Designing a nanobody against a DUF3253 domain-containing protein

An acidic surface interspersed with hydrophobic side chains poses a chemical problem: a binder must cover the nonpolar patches without leaving carboxylates buried and unpaired. Here a nanobody faced such a site, largely helical, on a DUF3253 domain-containing protein from Mycosphaerellales.

Target sequence: MPEDGSDGEHAILKRHLTDFLRKREPPKTFCPSEVARACSAAELTELGFASWRDAMPAIRDIAWQMRESGDLEILQKGNSVGGVGPDEVTGPIRIRRTAG

Starting nanobody: DVQLVESGGGLVQPGGSLRLSCAASGFTSSIYTMGWFRQAPGKEREFIGAIRVKSGSTYYAVSEKGRFTISRDNSKNTLYLQMNSLRPEDTAVYYCAASLSRIFLGYLPRFFNYWGQGTLVTVSS

Backbone model:
């Protein structure tokens, strides 16, 4: 059976995303590129990425997984994206920690 | 399990084009990402690019500079790599790979669960 996005395999990116969730208090938001740019060169190399931009798909996937568990919300143009998956949303998104 | 079979490799002159195919069979509904890697003599396996099966979104290694295009035919479970403006440095065995992870984990070979046996591309005058 496929793994369900093992925490160990993306711990680096999840740690950065979690740090942004902690420090950006609602109603403030952040975008996936801020998380990606926080990665060090060594961290990017560990994942096989030549630049922070290469981390963007993984960060989006992690954000959606955390949204499913209720840890954050995902917004586009100021509105929650609803019950859709990451493959159904195009364009820039914003991330915000949930109040609860 | 998943089986991947590459085809379309061969000899091509510099500046030429070649289209590689990768046919997937078996439990293909478990595949979330398919990708292309290559391995030149004496080098490690290098990521070329990948496609998310459901959305069709593509991701490319920076070094490709737009010469290579990945596409997929959902109805045939077939992944393609269109290579243009080929150079001798592109000479390598090209591998198709598939990942079962719902999360796109990265560009390293260890993030892909299934591999084809490879197809040789030789770029030489």
């Amino acid at each position: 059976m496929p793994e369900d996005g093992s925490d160990g395999e993306h711990a680096i990116l999840k740690r950065h995303l979690t740090d942004f969730l902690r420090k950006r208090e609602p109603p403030k938001t952040f975008c996936p590129s801020e998380v990606a740019r926080a990665c060090s060169a060594a961290e990017l190399t560990e994942l096989g990425f030549a630049s922070w931009r290469d981390a963007m798909p993984a960060i989006r996937d992690i954000a959606w997984q955390m949204r499913e568990s209720g840890d954050l919300e995902i917004l586009q143009k100021g509105n929650s994206v609803g019950g859709v998956g990451p493959d159904e949303v195009t364009g820039p998104i914003r991330i915000r920690r949930t109040a609860g | 399990d998943v089986q991947l079979v590459e085809s379309g490799g061969g000899l091509v002159q510099p500046g030429g084009s070649l289209r590689l195919s990768c046919a997937a069979s078996g439990f293909t509904s478990s595949i979330y990402t398919m990708g292309w890697f290559r391995q030149a003599p004496g080098k490690e396996r290098e990521f070329i690019g990948a496609i998310r099966v459901k959305s069709g979104s593509t991701y490319y290694a920076v070094s490709e500079k737009g010469r290579f295009t990945i596409s997929r035919d959902n109805s045939k479970n077939t992944l393609y790599l269109q290579m243009n403006s080929l150079r001798p440095e592109d000479t390598a065995v090209y591998y198709c790979a598939a990942s079962l992870s719902r999360i796109f984990l990265g560009y390293l070979p260890r993030f892909f669960n299934y591999w084809g046996q490879g197809t040789l591309v030789t770029v030489s005058s």

All structures and outcomes were model predictions, and experiments might show something different. Residues are numbered sequentially along each chain, without an antibody numbering scheme. The nanobody initially met the target through its CDR2 and CDR3 loops, and every mutation was made in the nanobody.

Step 1. Serine 55 to glycine was assessed, and the predicted verdict was neutral. This CDR2 serine had rested against the target's Asp87 and hydrogen-bonded to it, whereas glycine only grazed it. The bond apparently contributed little, as often happens where water can substitute. The starting design remained the running best.

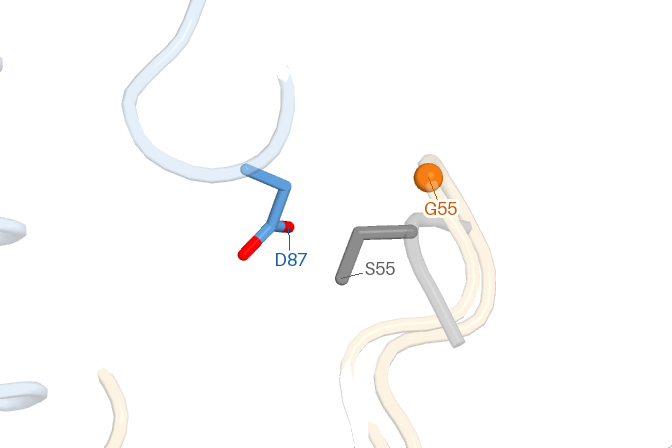
Serine 55 to glycine, with the old residue gray, the new one orange and the target's Asp87 blue. Throughout, dashed lines are the polar contacts of just the one model drawn; the text follows the consensus of the predictions, so the two can differ.

Step 2. Once serine 55 to aspartate, leucine 100 to aspartate and phenylalanine 111 to leucine were made, the binder was predicted to grip more loosely than the running best. Ser55 had engaged the target's Asp87, while in CDR3 Leu100 had brushed target Pro2 and Phe111 had covered target Leu47. The variant could not be placed reliably. Added negative charge may have been repelled by the acidic site, but no mutation was isolated.

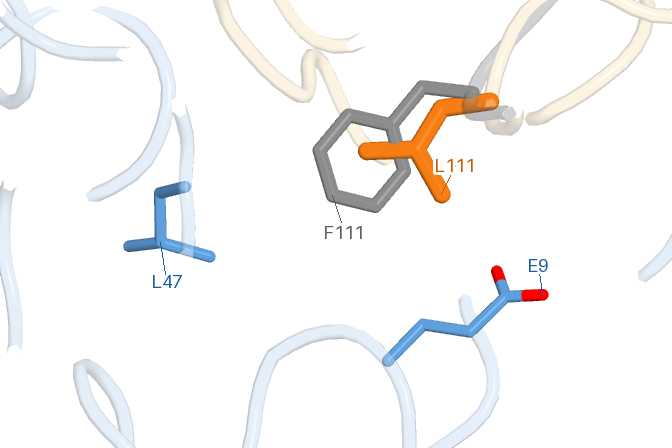
Phenylalanine 111 to leucine, overlaid on the earlier pose, with target Glu9 and Leu47.

Step 3. Leucine 105 to methionine: predicted binding improved over the running best. In CDR3, leucine had lain against the target's Glu9 and His10; methionine kept His10 and exchanged Glu9 for Ser6. Its flexible, unbranched chain perhaps followed this surface more easily. Met105 was carried forward.

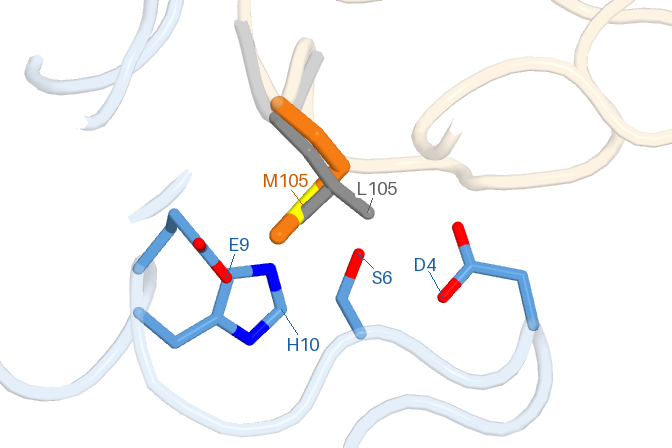
Leucine 105 to methionine, with target Asp4, Ser6, Glu9 and His10.

Step 4. Lysine 54 to arginine, serine 55 to glycine and phenylalanine 111 to tyrosine were assessed together, and the verdict was a large predicted gain. Position 54 stayed peripheral, and Gly55 gave up serine's close contact with target Asp87. Phe111 had touched the target's Glu9 and Leu47; tyrosine stayed against Glu9 and hydrogen-bonded to the Leu47 backbone. Elsewhere, binder Ile103 reached target Ala58 and binder Met105 reached target Leu13, while target Leu47 lost a backbone hydrogen bond to binder Tyr107 and contact with binder Leu108. The added hydroxyl plausibly helped, though credit belonged to the combination. All three mutations were kept.

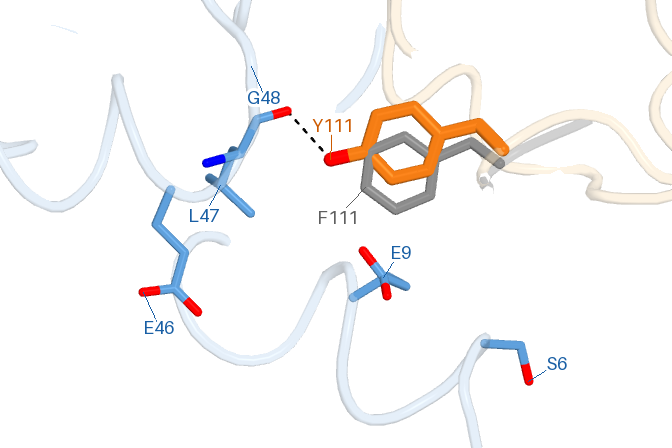
Phenylalanine 111 to tyrosine, with target Glu9, Glu46, Leu47 and Gly48.

Step 5. With methionine 105 to leucine, tyrosine 107 to phenylalanine and leucine 108 to aspartate, the binder was expected to hold far more loosely than the running best. Met105 had contacted the target's Glu9, His10 and Leu13, Tyr107 its Asp54, and Leu108 its Gly48. No dependable pose emerged. Reversing step 3 and adding a carboxylate near an acidic surface were both possible causes.

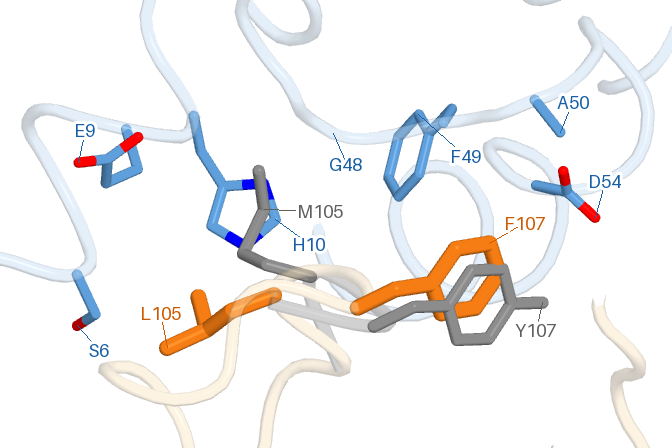
Methionine 105 to leucine and tyrosine 107 to phenylalanine, with target Glu9, His10, Phe49 and Asp54.

Step 6. Arginine 102 to serine: predicted binding deteriorated sharply against the running best. This CDR3 arginine had formed a salt bridge with the target's Glu68. Serine, short and uncharged, only skimmed target Asp61 and Gln65, suggesting that the position needed both reach and positive charge.

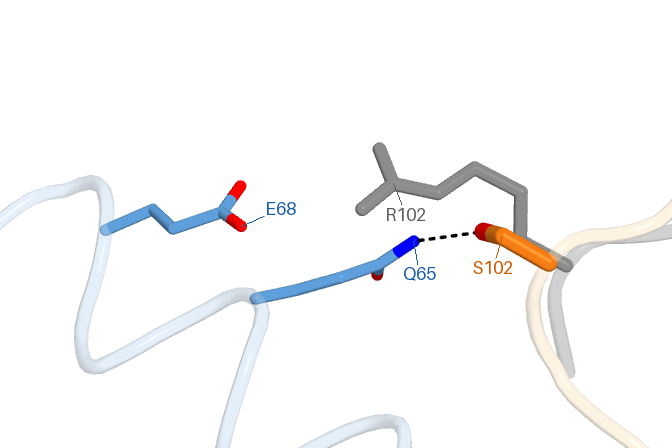
Arginine 102 to serine, with target Gln65 and Glu68.

Step 7. For glycine 55 to serine, arginine 102 to serine and methionine 105 to phenylalanine, the verdict was a large predicted loss. The variant's placement was uncertain. Gly55 had hardly met the target, but the other mutations removed the bridge to target Glu68 and put a rigid ring where methionine had fitted against target Glu9, His10 and Leu13. Since Ser102 was already costly alone, little could be concluded about Phe105.

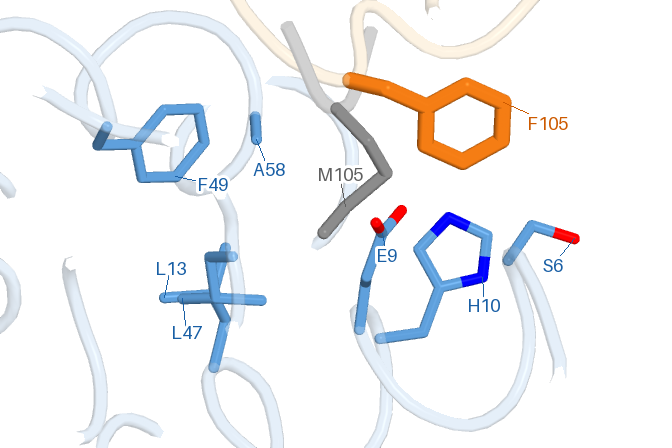
Methionine 105 to phenylalanine, with target Glu9, His10, Leu13, Leu47 and Phe49.

Step 8. Once phenylalanine 112 to tyrosine was made, the binder was predicted to grip more tightly than the running best. Neither residue at this CDR3 position touched the target consistently. However, binder Met105 left target Glu9 and gained the hydrophobic target residues Leu47 and Phe49. An indirect adjustment of the loop was plausible, although the contacts did not show how. Tyr112 was carried forward.

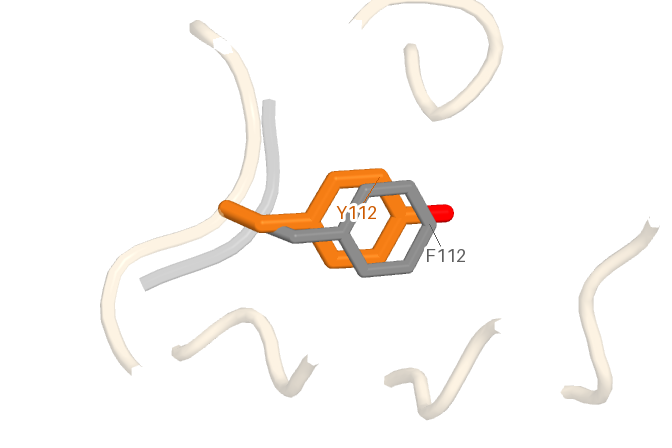
Phenylalanine 112 to tyrosine, with no target residue near enough to draw.

Step 9. Methionine 105 to tryptophan, tyrosine 107 to arginine and leucine 108 to lysine: modelled binding fell far below the running best. Met105 had nestled among the target's His10, Leu13, Leu47 and Phe49, with Tyr107 against target Phe49 and Asp54, and Leu108 against target Gly48. The new contacts could not be established. Extra bulk and charge may have suited this mostly nonpolar patch poorly, despite the acids around it.

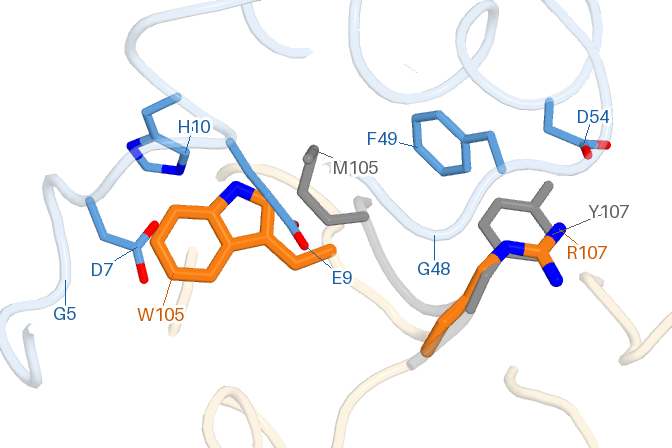
Methionine 105 to tryptophan and tyrosine 107 to arginine, with target Glu9, His10, Phe49 and Asp54.

Step 10. Phenylalanine 104 to tyrosine was assessed, and the verdict was a large computed loss. Both versions of this CDR3 residue lay against the target's Pro57 and made a backbone hydrogen bond to its Asp61, so the contacts did not explain the result. The hydroxyl may have lacked room or a partner.

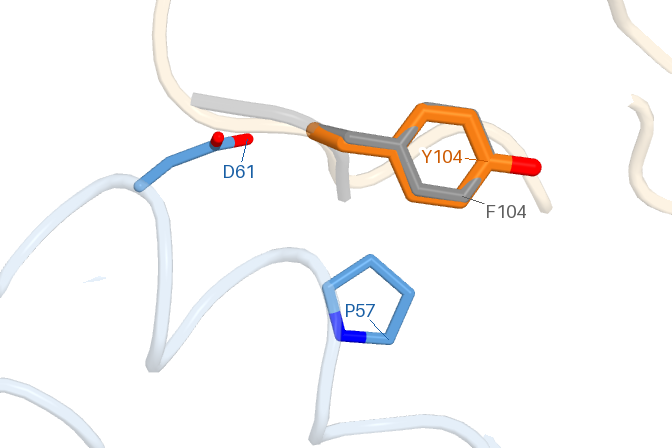
Phenylalanine 104 to tyrosine, with target Pro57 and Asp61.

Step 11. After tyrosine 59 to glutamine, serine 101 to arginine and arginine 102 to asparagine, the predicted grip was far looser than that of the running best. Tyr59 in CDR2 had leaned on target Pro57, Ser101 had lacked a steady partner, and Arg102 had paired with target Glu68. No trustworthy pose resulted. A neighbouring arginine apparently could not offset the other two replacements.

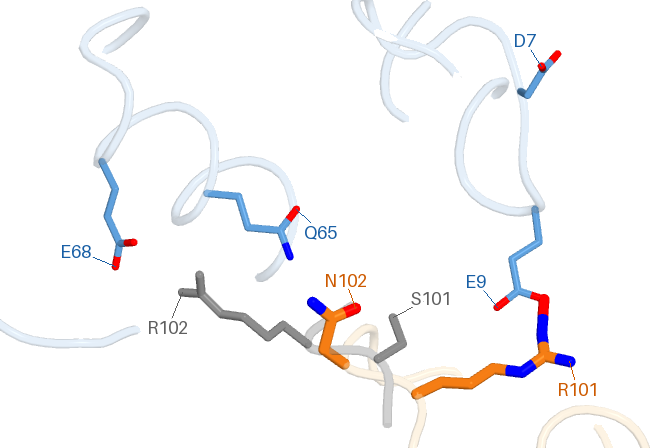
Arginine 102 to asparagine and serine 101 to arginine, with target Asp7, Glu9, Gln65 and Glu68.

Step 12. Phenylalanine 104 to methionine: predicted binding weakened greatly relative to the running best. The contacts with target Pro57 and Asp61 survived, but others shifted. Binder Tyr59 moved from target Pro57 to Asp54, binder Tyr107 traded target Asp54 for packing and a backbone bond with Gly48, and binder Met105 lost target Leu47. The flat ring may therefore have helped organize its surroundings.

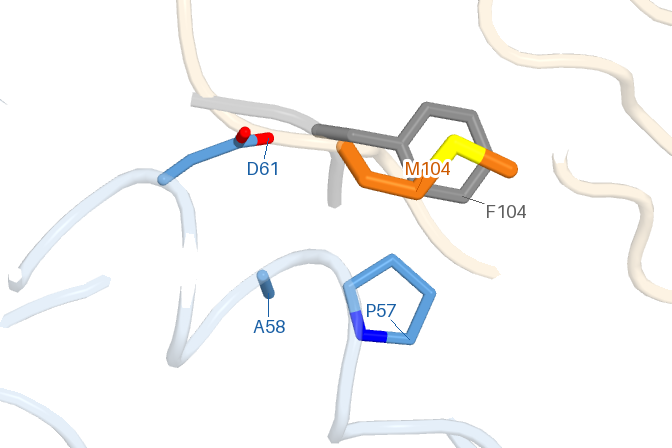
Phenylalanine 104 to methionine, with target Pro57, Ala58 and Asp61.

Step 13. For phenylalanine 104 to serine, tyrosine 107 to phenylalanine and arginine 110 to tryptophan, the predicted verdict was a heavy loss. These removed the ring over target Pro57, the hydroxyl of the residue beside target Phe49 and Asp54, and an arginine that had bridged to target Glu9 and hydrogen-bonded to the target's Glu46 backbone. The pose was unresolved, and the damage could not be apportioned.

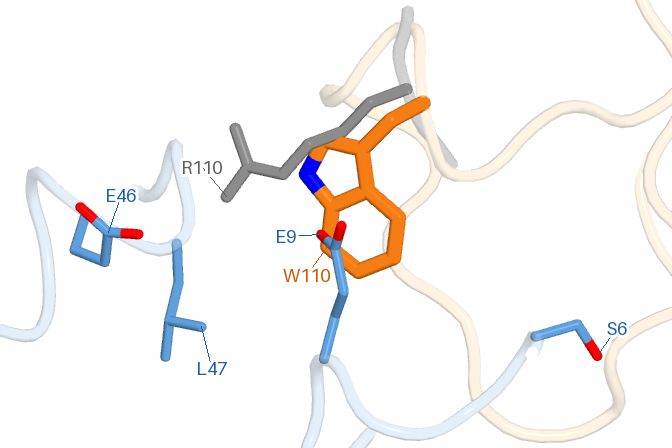
Arginine 110 to tryptophan, overlaid on the earlier pose, with target Ser6, Glu9, Glu46 and Leu47.

Step 14. Once arginine 52 to tyrosine was made, the binder was expected to grip much more loosely than the running best. This CDR2 arginine had formed salt bridges with the target's Asp61 and Asp87. The variant found no convincing placement, probably because a neutral ring could not balance those carboxylates.

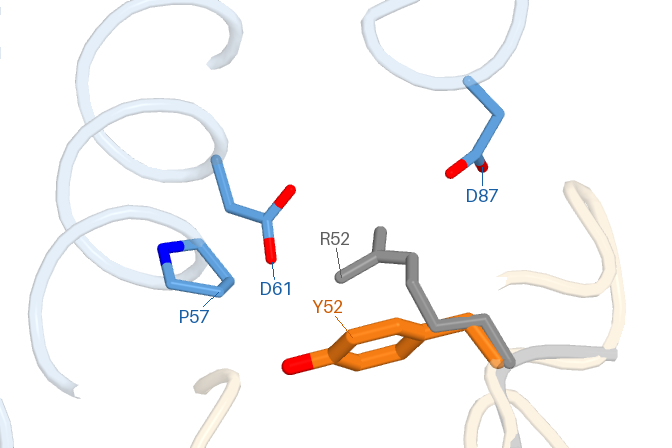
Arginine 52 to tyrosine, overlaid on the earlier pose, with target Pro57, Asp61 and Asp87.

Step 15. Isoleucine 103 to leucine: computed binding deteriorated steeply versus the running best. This CDR3 isoleucine had sat among the target's His10, Ala58, Asp61, Ile62 and Gln65, whereas the leucine variant had no reliable pose. Because these side chains are isomers, the position of the branch likely mattered.

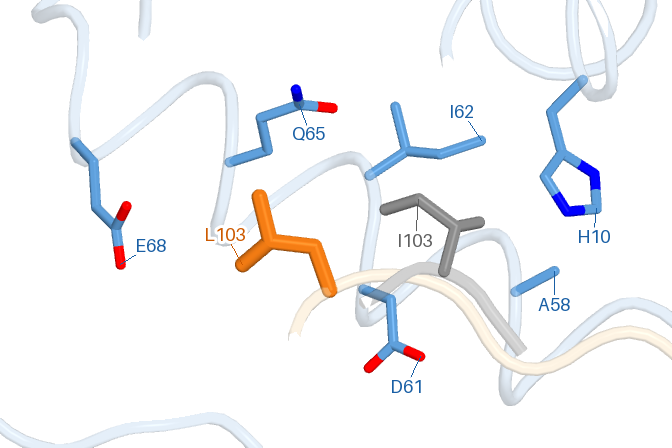
Isoleucine 103 to leucine, with target His10, Ala58, Asp61, Ile62 and Gln65.

Step 16. Phenylalanine 104 to histidine was assessed, and the verdict was a large predicted loss. Histidine retained the contacts with target Pro57 and Asp61. Binder Tyr107 gained a backbone bond to target Gly48, but binder Met105 lost target Leu47 and Phe49. Together with the tyrosine and methionine results, this suggested that position 104 needed a side chain both aromatic and wholly nonpolar.

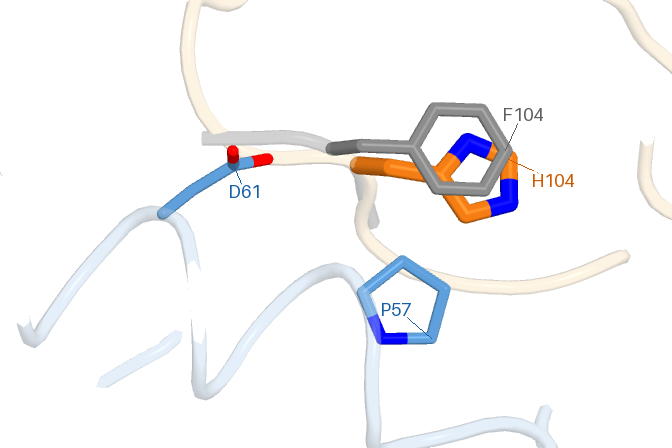
Phenylalanine 104 to histidine, with target Pro57 and Asp61.

Step 17. With arginine 102 to leucine, the binder was predicted to hold far more loosely than the running best. Leucine could not form the salt bridge to target Glu68, and the complex had no clear arrangement. As with serine, the missing long, charged side chain was the likely cause.

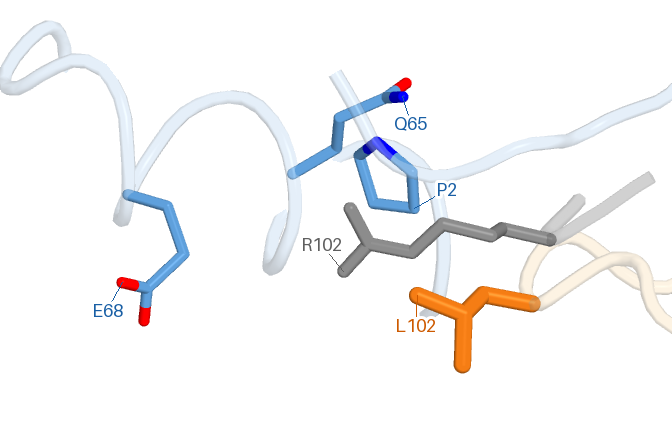
Arginine 102 to leucine, with target Pro2, Gln65 and Glu68.

The best design overall came from step 8, combining lysine 54 to arginine, serine 55 to glycine, leucine 105 to methionine, phenylalanine 111 to tyrosine and phenylalanine 112 to tyrosine. Its interface was confidently modelled, and its predicted binding was far better than the starting nanobody's.

Final sequence: DVQLVESGGGLVQPGGSLRLSCAASGFTSSIYTMGWFRQAPGKEREFIGAIRVRGGSTYYAVSEKGRFTISRDNSKNTLYLQMNSLRPEDTAVYYCAASLSRIFMGYLPRYYNYWGQGTLVTVSS

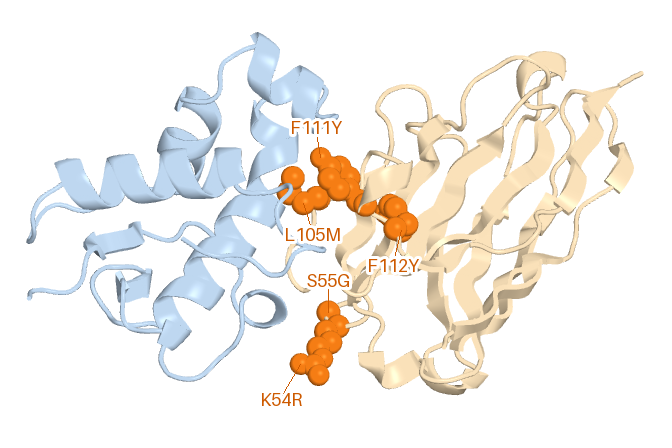
The final complex, with the target pale blue, the binder pale orange and side chains differing from the start as orange spheres.

For this target, the predictions favored a closely fitted hydrophobic CDR3 flanked by arginines paired with specific acids. In the binder's central stretch, they preferred beta-branched Ile103, the plain ring of Phe104 on target Pro57, and flexible Met105 against target His10, Leu13, Leu47 and Phe49. They also favored Arg52 facing target Asp61 and Asp87, Arg102 facing target Glu68, and Tyr112 away from direct contact. The binder's Tyr59, Tyr107 and Leu108 added packing, Arg110 paired with target Glu9, and Tyr111 bonded to the target's Leu47 backbone, though none of these was tested alone. The predictions argued against removing the paired arginines, against even conservative replacements at 103 and 104, and, less certainly, against adding acids or placing bulk and charge over the nonpolar patch.